Client: The target is an ArsR family transcriptional regulator from Negativicutes: MKDLAQIFKALGDETRLEIVKMLRGRQLCVCEIMDAFKLSQPAISHHLKILRQAGVIDDAKEGKWVFYSLNPEAFRLIEAFLTQIRRLDEGEARRRPCSPYQIQQEEEEE

The starting antibody Fv, numbered sequentially along each chain, is: VH: QVQLVQSGAEVKKPGASVKVSCKASGYTFIFERIHWVRQAPGQGLEWMGYIYPHNDDTKYNEKFRGKATMTSDTSASTAYMELSSLRSDDTAVYYCARTGHGTMVLAYWGQGTTVTVSS VL: DIVMTQSPSTLSASVGDRVTITCKASQDVLKYLAWYQQKPGKAPKLLISDVKNLHSGVPSRFSGSGSGTEFTLTISSLQPDDFATYFCQQDLSYPLTFGQGTKLEIK

Folding the sequences together gives this model.
């Protein structure tokens, strides 16, 4: 599904994974996030934008401050997907291994 | 303490519209989504959608697309839901609700607004 | 949409009884299941989140169990204050969906 792929792309970065871990159970402003990293404010803000656009985090402005928090829907999508993958072969017979080239060749001759 | 206070009961004729308000207090209004839930007489609960007041992002249950419009006024800490082209089967109690922080569970509820559509 | 199905629709019981209400989901909702209590003329009240976590102020006679697609709400010793309608709700994904409700009548 389209939103899930965007979420995985956003999480596919070491800095963004650390930001997500920091936000667990919290609302943080950009300065609090910056204190944890040796990165410039524009670099941190770029990571936050990617996470927000993918729906991984929410932002909210109060006065002059912007606060960030995790969006629970994104993580539920990930969890549901991973659980589904772990259960897909439950109770199903495994296919016998066969050559991809031989299977493709047989279908093409038809 | 988190509190959601809704506007009073409405009686409308078919074809009219109605706008229900939900005034929030006890937390920072823009940080949390406001959800709307419908309950027809003697019926169960139906989730209608939400609004995120910070940026007015909305998500609608497909059943209510085109029927309901959700808006907010952050200066008044108030969310609104407008129902258009009312029909008798729109007669229901309409609740606003807020999730617990970081969850999708409806922890806080308004008292409900009864909308009656009669000819 | 995830369809939530409750049983029974109506349940009659006496004070002191142990009462069990079941909720089935049309697909795996993991642990994302909540229970609500609604008394006539009142808004729903959150009882339980995440299958078994009692919400603040909820009496310990309420408990939840289950996983995946099948869940139960149990009242261990029914009190007169427990007369109400009970709803389950999945909170895995939008649209959020509720069971059709179980009306608990006290004899």
């Amino acid at each position: 599904m389209k939103d899930l792929a965007q979420i995985f792309k956003a999480l596919g970065d070491e800095t963004r994974l650390e930001i997500v871990k920091m936000l667990r159970g919290r609302q943080l402003c950009v300065c609090e996030i910056m204190d944890a990293f040796k990165l410039s404010q524009p670099a941190i803000s770029h990571h936050l934008k990617i996470l927000r656009q993918a729906g991984v985090i929410d932002d909210a402005k109060e006065g002059k401050w912007v606060f960030y928090s995790l969006n629970p829907e994104a993580f539920r999508l990930i969890e549901a997907f991973l659980t589904q993958i772990r259960r897909l072969d439950e109770g199903e017979a495994r296919r016998r291994p066969c050559s991809p080239y031989q299977i493709q060749q047989e279908e093409e001759e038809e | 303490q988190v509190q959601l206070v809704q506007s009073g009961a409405e009686v409308k004729k078919p074809g009219a519209s109605v706008k229900v308000s939900c005034k929030a207090s006890g937390y920072t209004f823009i940080f949390e989504r406001i959800h709307w839930v419908r309950q027809a007489p003697g019926q169960g609960l139906e989730w209608m959608g939400y609004i995120y007041p910070h940026n007015d992002d909305t998500k609608y249950n497909e059943k209510f697309r085109g029927k309901a419009t959700m808006t907010s006024d952050t200066s008044a800490s108030t969310a609104y839901m407008e129902l258009s082209s009312l029909r008798s089967d729109d007669t229901a109690v309409y609740y606003c609700a807020r999730t617990g922080h970081g969850t999708m569970v409806l922890a806080y509820w308004g008292q409900g607004t009864t909308v009656t559509v009669s000819s | 949409d995830i369809v939530m199905t409750q049983s029974p629709s109506t349940l009659s019981a006496s004070v002191g009884d142990r009462v069990t209400i079941t909720c089935k989901a049309s697909q795996d909702v993991l642990k994302y299941l909540a229970w609500y209590q609604q008394k006539p003329g009142k808004a729903p009240k959150l009882l339980i989140s995440d299958v078994k976590n009692l919400h603040s102020g909820v009496p310990s006679r309420f408990s939840g169990s289950g996983s995946g697609t099948e869940f139960t709400l149990t009242i261990s010793s029914l009190q007169p204050d427990d007369f109400a309608t009970y709803f389950c709700q999945q909170d895995l994904s939008y649209p959020l969906t509720f069971g059709q409700g179980t009306k608990l009548e006290i004899k």

Consultant: All structures and binding effects discussed here are computed predictions, not measurements.

Client: The first step is VH F31R + VL Y94E. VH Phe31 rests against target Gln27, Ala60 and Phe67, and VL Tyr94 against target Glu73. I only have budget for variants that improve binding. Does this qualify?

Consultant: It doesn't; predicted binding falls sharply, and no reliable pose emerges. Arginine may suit the partly nonpolar patch poorly, and glutamate may repel target Glu73.

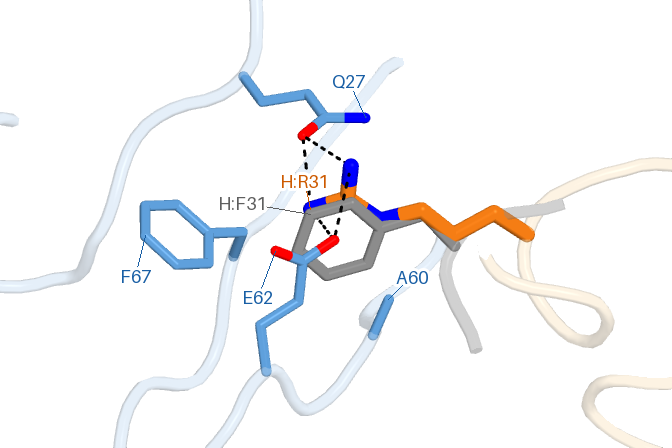
VH F31R beside target Gln27, Ala60 and Phe67, with the old side chain gray, the new one orange and target residues blue. Dashes in these pictures mark polar contacts in a single prediction; only those that persist from model to model count as bonds in the text.

Client: VH Thr28 grazes target Glu62, while VL Tyr94 meets target Glu73. Does VH T28K + VL Y94N outperform the running best?

Consultant: No, it is predicted to underperform the starting design. Its placement is uncertain, though asparagine may give up packing that the tyrosine ring provides.

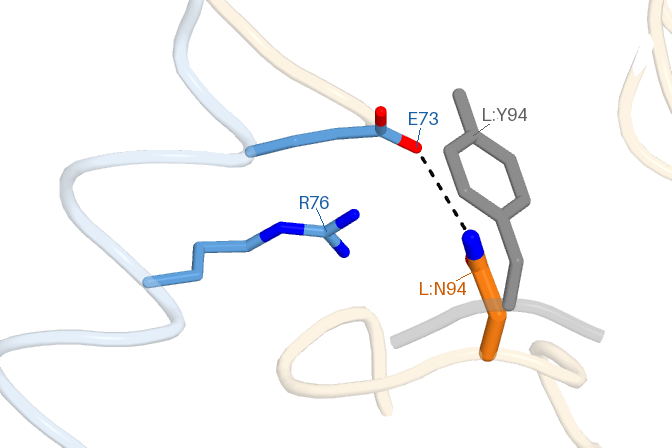
VL Y94N near target Glu73 and Arg76.

Client: VH T28K + VL D91Q + VL L92F revisits that light contact with target Glu62. VL Asp91 holds target Arg76 by a salt bridge and a backbone hydrogen bond, and VL Leu92 touches target Ala80. How does the interaction change?

Consultant: It is greatly diminished in the prediction, with no dependable pose. Neutral glutamine cannot keep the salt bridge, one plausible cause among three swaps.

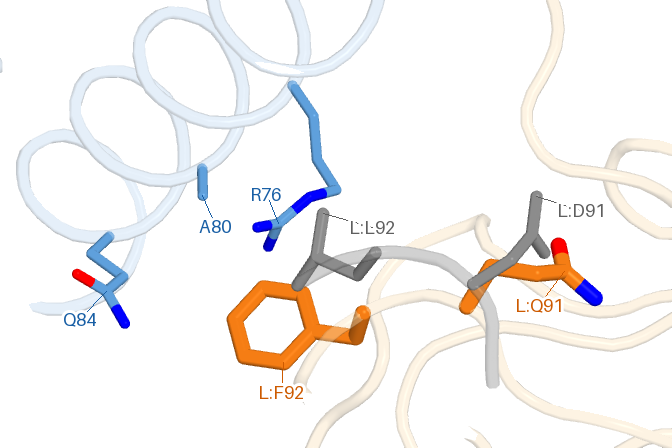
VL L92F + VL D91Q with target Arg76, Ala80 and Gln84.

Client: VH Tyr52 lies against target Asp58 and hydrogen-bonds to the target's Asp59 backbone; VH His101 touches target Gln27. Characterise the effect of VH Y52F + VH H101F.

Consultant: Favourable: predicted binding improves, making this the running best. VH Phe52 loses the hydrogen bond but stays against target Asp58, while VH Phe101 spreads across target Gly25, Arg26, Gln27 and Ser69. The broader packing may outweigh the lost bond, though neither swap is tested alone.

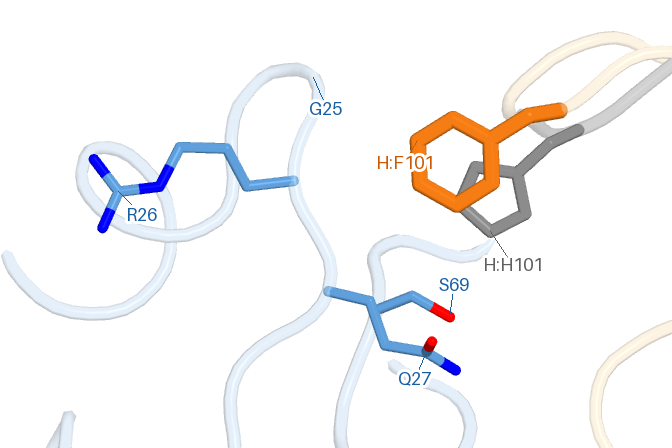
VH H101F with target Gly25, Arg26, Gln27 and Ser69.

Client: VH Lys59 brushes target Glu73, and VH Met104 lies along target Pro72, Glu73 and Arg76. Does VH K59S + VH M104Y earn a place in my budget?

Consultant: It doesn't; computed binding drops steeply, and the pose is unresolved. A rigid tyrosine may crowd the helix where methionine can bend, and losing lysine removes a positive charge near an acidic residue.

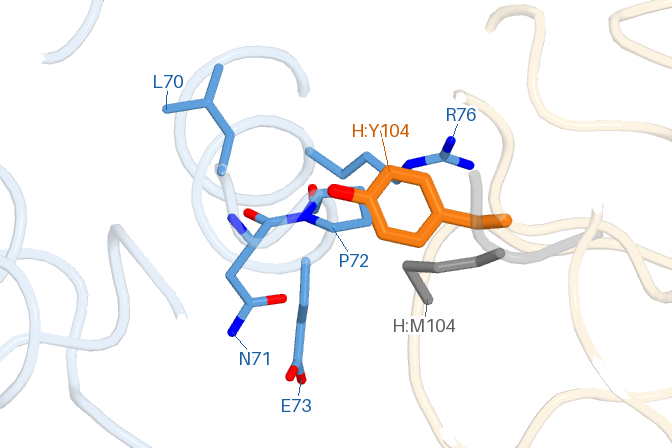
VH M104Y, overlaid on the earlier pose, with target Pro72, Glu73 and Arg76.

Client: VH Thr103 skims target Pro72 and Arg76. VL Tyr32 packs against target Arg76 and Glu79, hydrogen-bonding to the latter. Does VH T103S + VL Y32W beat the running best?

Consultant: No, it is expected to bind far less well, and it has no convincing placement. Tryptophan is bulkier and lacks tyrosine's hydroxyl, so it may disrupt the bond to target Glu79.

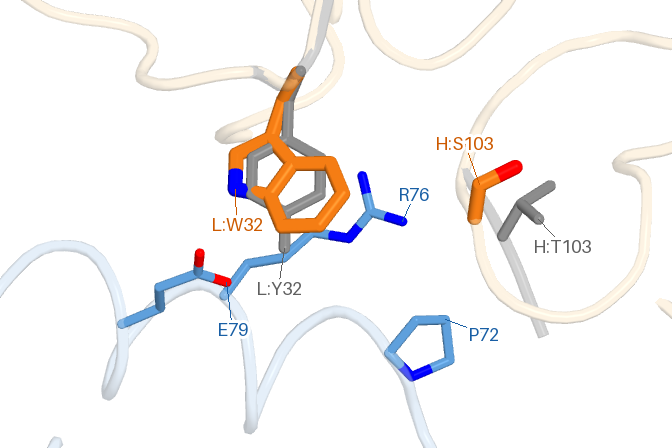
VL Y32W + VH T103S, overlaid on the earlier pose, with target Pro72, Arg76 and Glu79.

Client: VH Arg33 forms a salt bridge with target Asp58, as VL Asp91 does with target Arg76, and VH Met104 lines the helix. State how VH R33I + VH M104V + VL D91E alters the interaction.

Consultant: The modelled interaction is severely diminished, leaving no trustworthy contacts. Isoleucine cannot make the first bridge, longer glutamate may misalign the second, and valine may fall short of the helix.

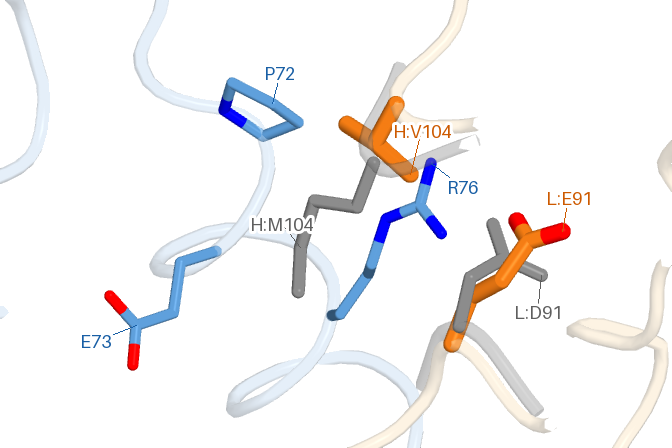
VH M104V + VL D91E, overlaid on the earlier pose, with target Pro72, Glu73 and Arg76.

Client: VL Leu30 sits against target Glu79 and Thr83, and VL Tyr94 against target Glu73. How would you characterise VL L30K + VL Y94N?

Consultant: Unfavourable: predicted binding suffers badly, with no settled pose. Lysine could in principle pair with target Glu79, but replacing two packing side chains along the helix probably costs more.

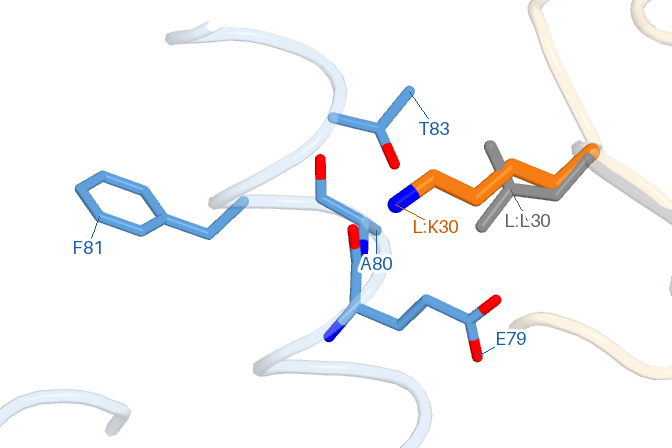
VL L30K, overlaid on the earlier pose, with target Glu79, Ala80 and Thr83.

Client: VH His54 covers target Asp59, Ala60 and Lys61, hydrogen-bonding to that lysine's backbone. VL Lys52 makes no lasting contact. Does VH H54G + VL K52S qualify for my budget?

Consultant: It qualifies; predicted binding goes up, and this becomes the running best. VH Gly54 bonds backbone to backbone with target Lys61. VH Asn55 gains hydrogen bonds to the side chain and backbone of target Asp59, and VH Phe52 reaches target Ala60, although VH Phe101 leaves target Ser69. Glycine probably lets the loop settle against the strand. VL Ser52 also lacks lasting contact, but an indirect contribution remains possible.

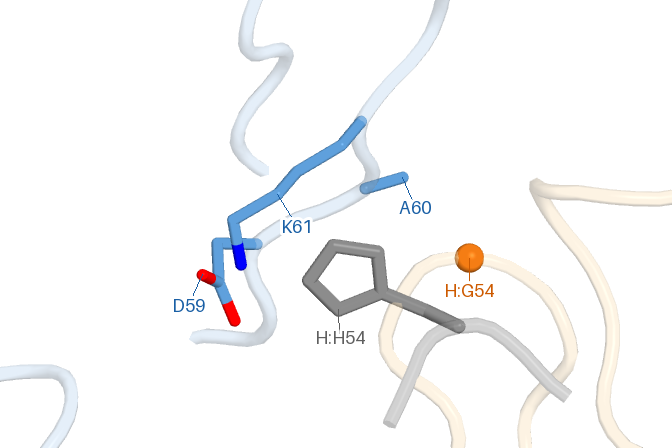
VH H54G beside target Asp59, Ala60 and Lys61.

Client: VH Ile30 touches target Ala60 and Glu62, VH Phe31 covers target Gln27, Ala60 and Phe67, and VH Gly54 has its backbone bond. Does VH I30L + VH F31W + VH G54H outperform the running best?

Consultant: No, it is predicted to underperform by a wide margin. VH Trp31 keeps the same partners, while VH Leu30 makes only glancing contact. VH His54 bonds to target Asp59, but VH Asn55 loses both its bonds and VH Phe52 leaves target Ala60. Histidine may gain its contacts at its neighbours' expense.

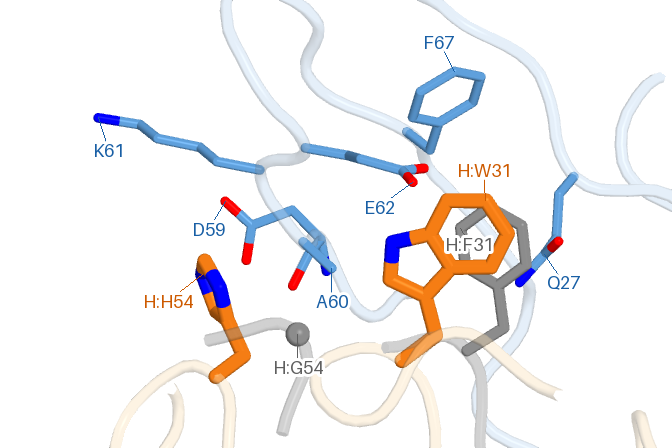
VH F31W + VH G54H with target Gln27, Asp59, Ala60, Lys61 and Phe67.

Client: VH Asn55 bonds to target Asp59, and VL Leu92 now rests on target Arg76 and Ala80. What does VH N55Y + VL L92G do to the interaction?

Consultant: The computed interaction is much weaker, and the pose is unreliable. Tyrosine probably cannot reproduce asparagine's compact hydrogen bonding, and glycine leaves no side chain to meet the helix.

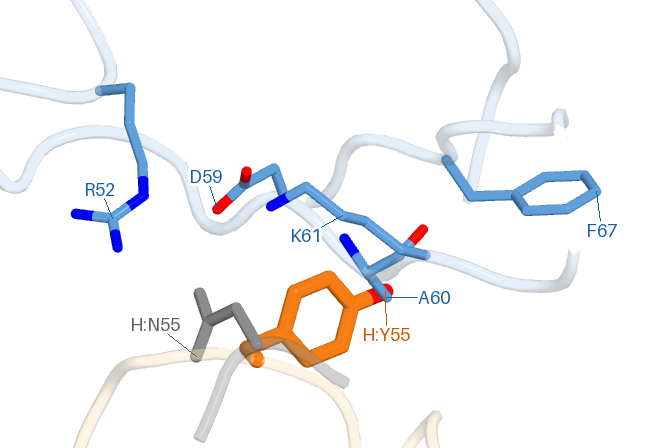
VH N55Y, overlaid on the earlier pose, with target Asp59, Ala60 and Lys61.

Client: VH Phe31 contacts target Gln27, Ala60 and Phe67; VH Thr103 just reaches target Pro72 and Arg76. Characterise VH F31L + VH T103S.

Consultant: Neutral: predicted binding is about the same, so the running best stays. VH Leu31 retains target Gln27 and Phe67, VH Ser103 keeps the faint contacts, and VL Leu92 slips off target Arg76. A smaller hydrophobe seems adequate at VH 31. The tolerated serine also points to VL Y32W as the likelier problem earlier.

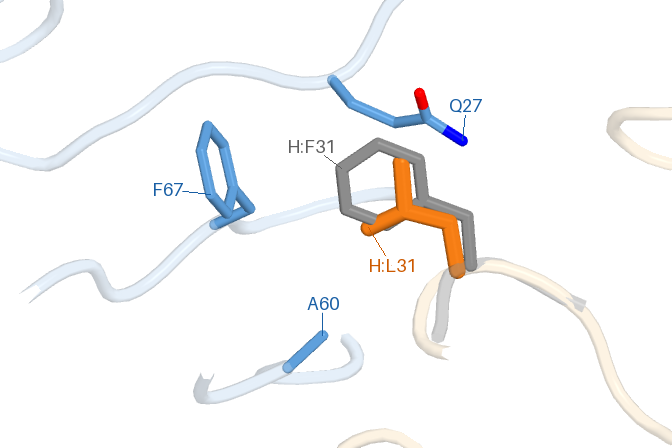
VH F31L with target Gln27, Ala60 and Phe67.

Client: VH Gly54 bonds to the backbone of target Lys61, and VL Ser93 grazes target Glu73 and Leu77. Is VH G54Y + VL S93K worth my budget?

Consultant: It isn't; expected binding goes far down, without a credible pose. Tyrosine may push the loop off the strand, though the lysine could also interfere.

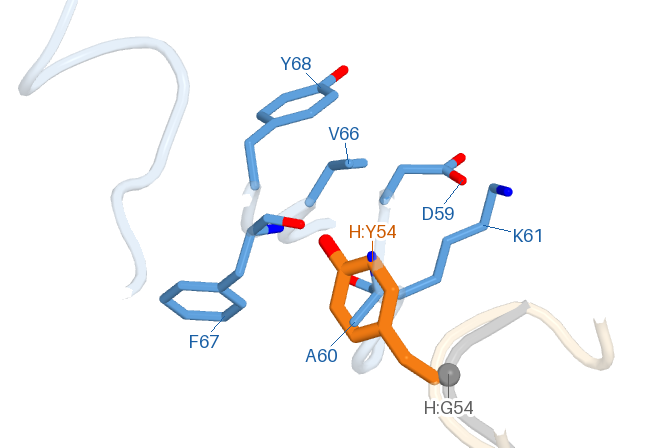
VH G54Y, overlaid on the earlier pose, with target Asp59, Ala60 and Lys61.

Client: VH Ile30 meets target Ala60 and Glu62, and VH Met104 meets target Pro72, Glu73 and Arg76. VL Tyr94 touches target Glu73 and bonds to it through its own backbone. Does VH I30T + VH M104L + VL Y94T outperform the running best?

Consultant: Yes, it is predicted to outperform, and all three swaps carry forward. VH Thr30 hydrogen-bonds to target Glu62, against which VH Thr28 and Phe31 now pack. VL Thr94 keeps its predecessor's contacts and adds a side-chain bond to target Glu73, while VH Leu104 retains target Glu73 and Arg76. Short hydroxyl side chains seem to suit these glutamates, but the credit cannot be divided.

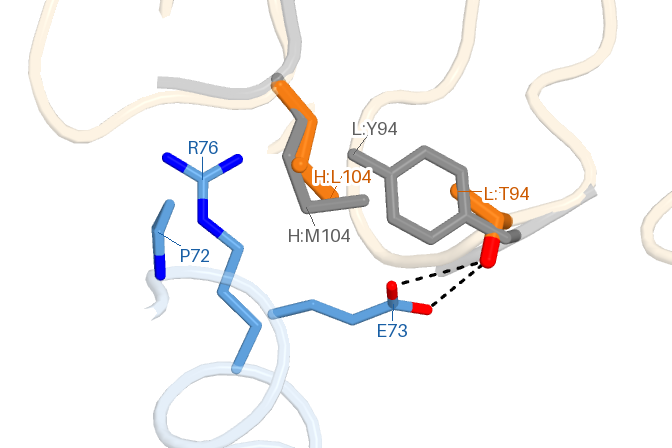
VH M104L + VL Y94T with target Pro72, Glu73 and Arg76.

Client: With VH Thr28 against target Glu62 and VH Gly54 bonded to target Lys61, how does VH T28D + VH G54A alter the interaction?

Consultant: It is strongly diminished in the model. VH Asp28 puts negative charge near target Glu62. VH Ala54 touches target Ala60 and VH Phe101 regains target Gln27, but the backbone bond, VH Asn55's bonds and VH Phe52's contact with target Ala60 disappear. Repulsion and crowding may both contribute.

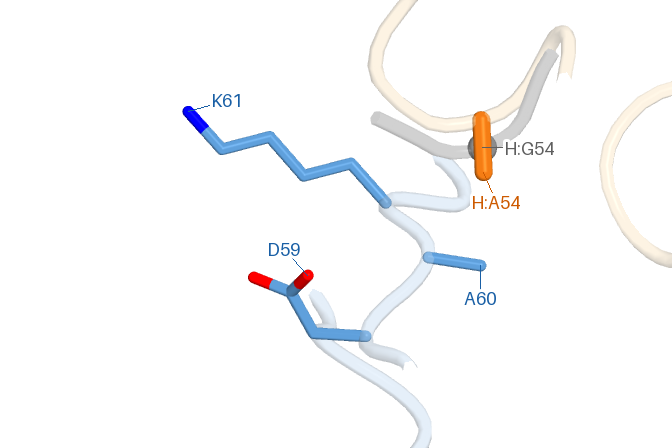
VH G54A beside target Asp59, Ala60 and Lys61.

Client: In the running best, VH Phe101 rests only on target Gly25, and VL Thr94 bonds to target Glu73. Characterise VH F101T + VL T94L.

Consultant: Neutral: computed binding hardly moves, and neither swap is kept. VH Thr101 has no steady contact, and VL Leu94 touches target Glu73 without hydrogen bonds. That glutamate instead gains a salt bridge with VH Arg33, plus packing and a hydrogen bond with VH Tyr50, which may compensate.

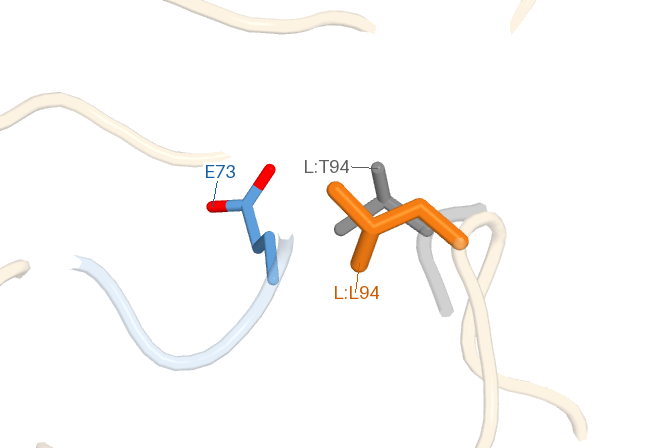
VL T94L beside target Glu73.

Client: VH Glu32 has no stable contact, VH Gly54 bonds to target Lys61, and VH Phe101 touches target Gly25. Does VH E32T + VH G54Y + VH F101Q qualify as an improvement?

Consultant: It doesn't; predicted binding falls heavily. VH Tyr54 covers target Asp59, Ala60 and Lys61, VH Gln101 grazes target Gly25, and VH Thr32 stays unengaged. VH Asn55 loses its bond to the target backbone, and VH Thr30 trades target Glu62 for the Lys61 backbone. Despite a new bond from VH Tyr50 to target Glu73, bulk at VH 54 again seems disruptive.

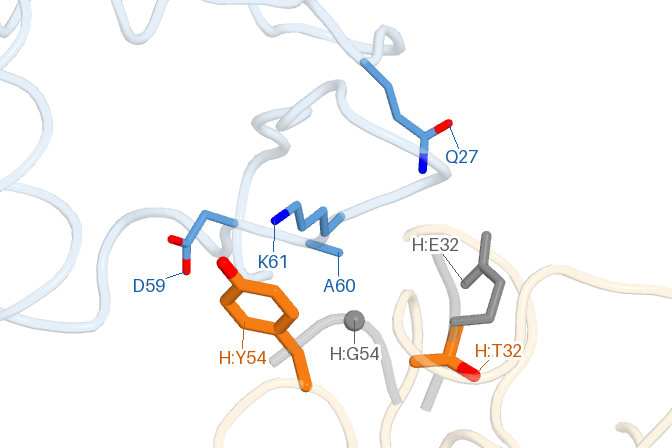
VH G54Y + VH E32T with target Gln27, Asp59, Ala60 and Lys61.

Client: Which design is best overall?

Consultant: The one carrying VH I30T + Y52F + H54G + H101F + M104L and VL K52S + Y94T. It is predicted to bind far better than the start, with a confidently modelled interface: VH: QVQLVQSGAEVKKPGASVKVSCKASGYTFTFERIHWVRQAPGQGLEWMGYIFPGNDDTKYNEKFRGKATMTSDTSASTAYMELSSLRSDDTAVYYCARTGFGTLVLAYWGQGTTVTVSS VL: DIVMTQSPSTLSASVGDRVTITCKASQDVLKYLAWYQQKPGKAPKLLISDVSNLHSGVPSRFSGSGSGTEFTLTISSLQPDDFATYFCQQDLSTPLTFGQGTKLEIK

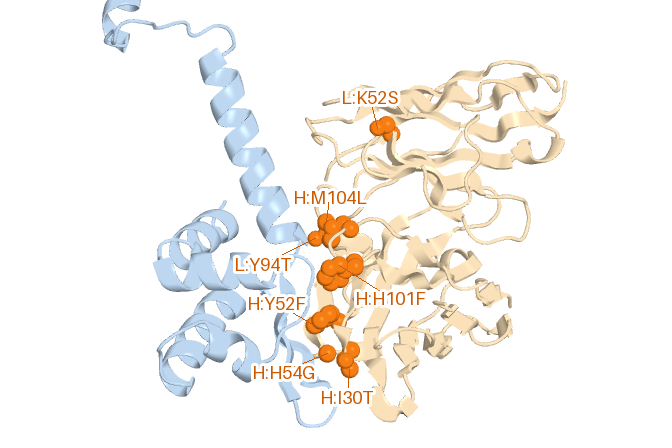
The final complex, with the target pale blue, the binder pale orange and changed side chains as orange spheres.

Client: What does this target want from a binder?

Consultant: The predictions favour gripping both a strand and a helix. Along the strand, they favour VH Arg33 pairing with target Asp58, VH Phe52 packing alongside, and small hydrogen-bond donors: VH Asn55 for target Asp59 and VH Thr30 for target Glu62. VH 31 suits a hydrophobe, either phenylalanine or leucine. Glycine at VH 54 appears to allow close backbone contact; every variant replacing it fares far worse, though always with other swaps.

Along the helix, they favour VL Asp91 and Asp28 pairing with target Arg76 and Arg87 respectively, VL Tyr32 bonding to target Glu79, and VL Thr94 bonding to target Glu73. Leucines at VH 104, VL 30 and VL 92 supply packing. VH 101 and VL 94 show some latitude.

They argue against losing the salt bridges, adding bulk at VH 54, VH 55, VH 104 or VL 32, putting charges at VH 31 or VL 30, and placing acidic side chains beside target Glu62 or Glu73. Because those swaps come in combinations, each warning remains an inference.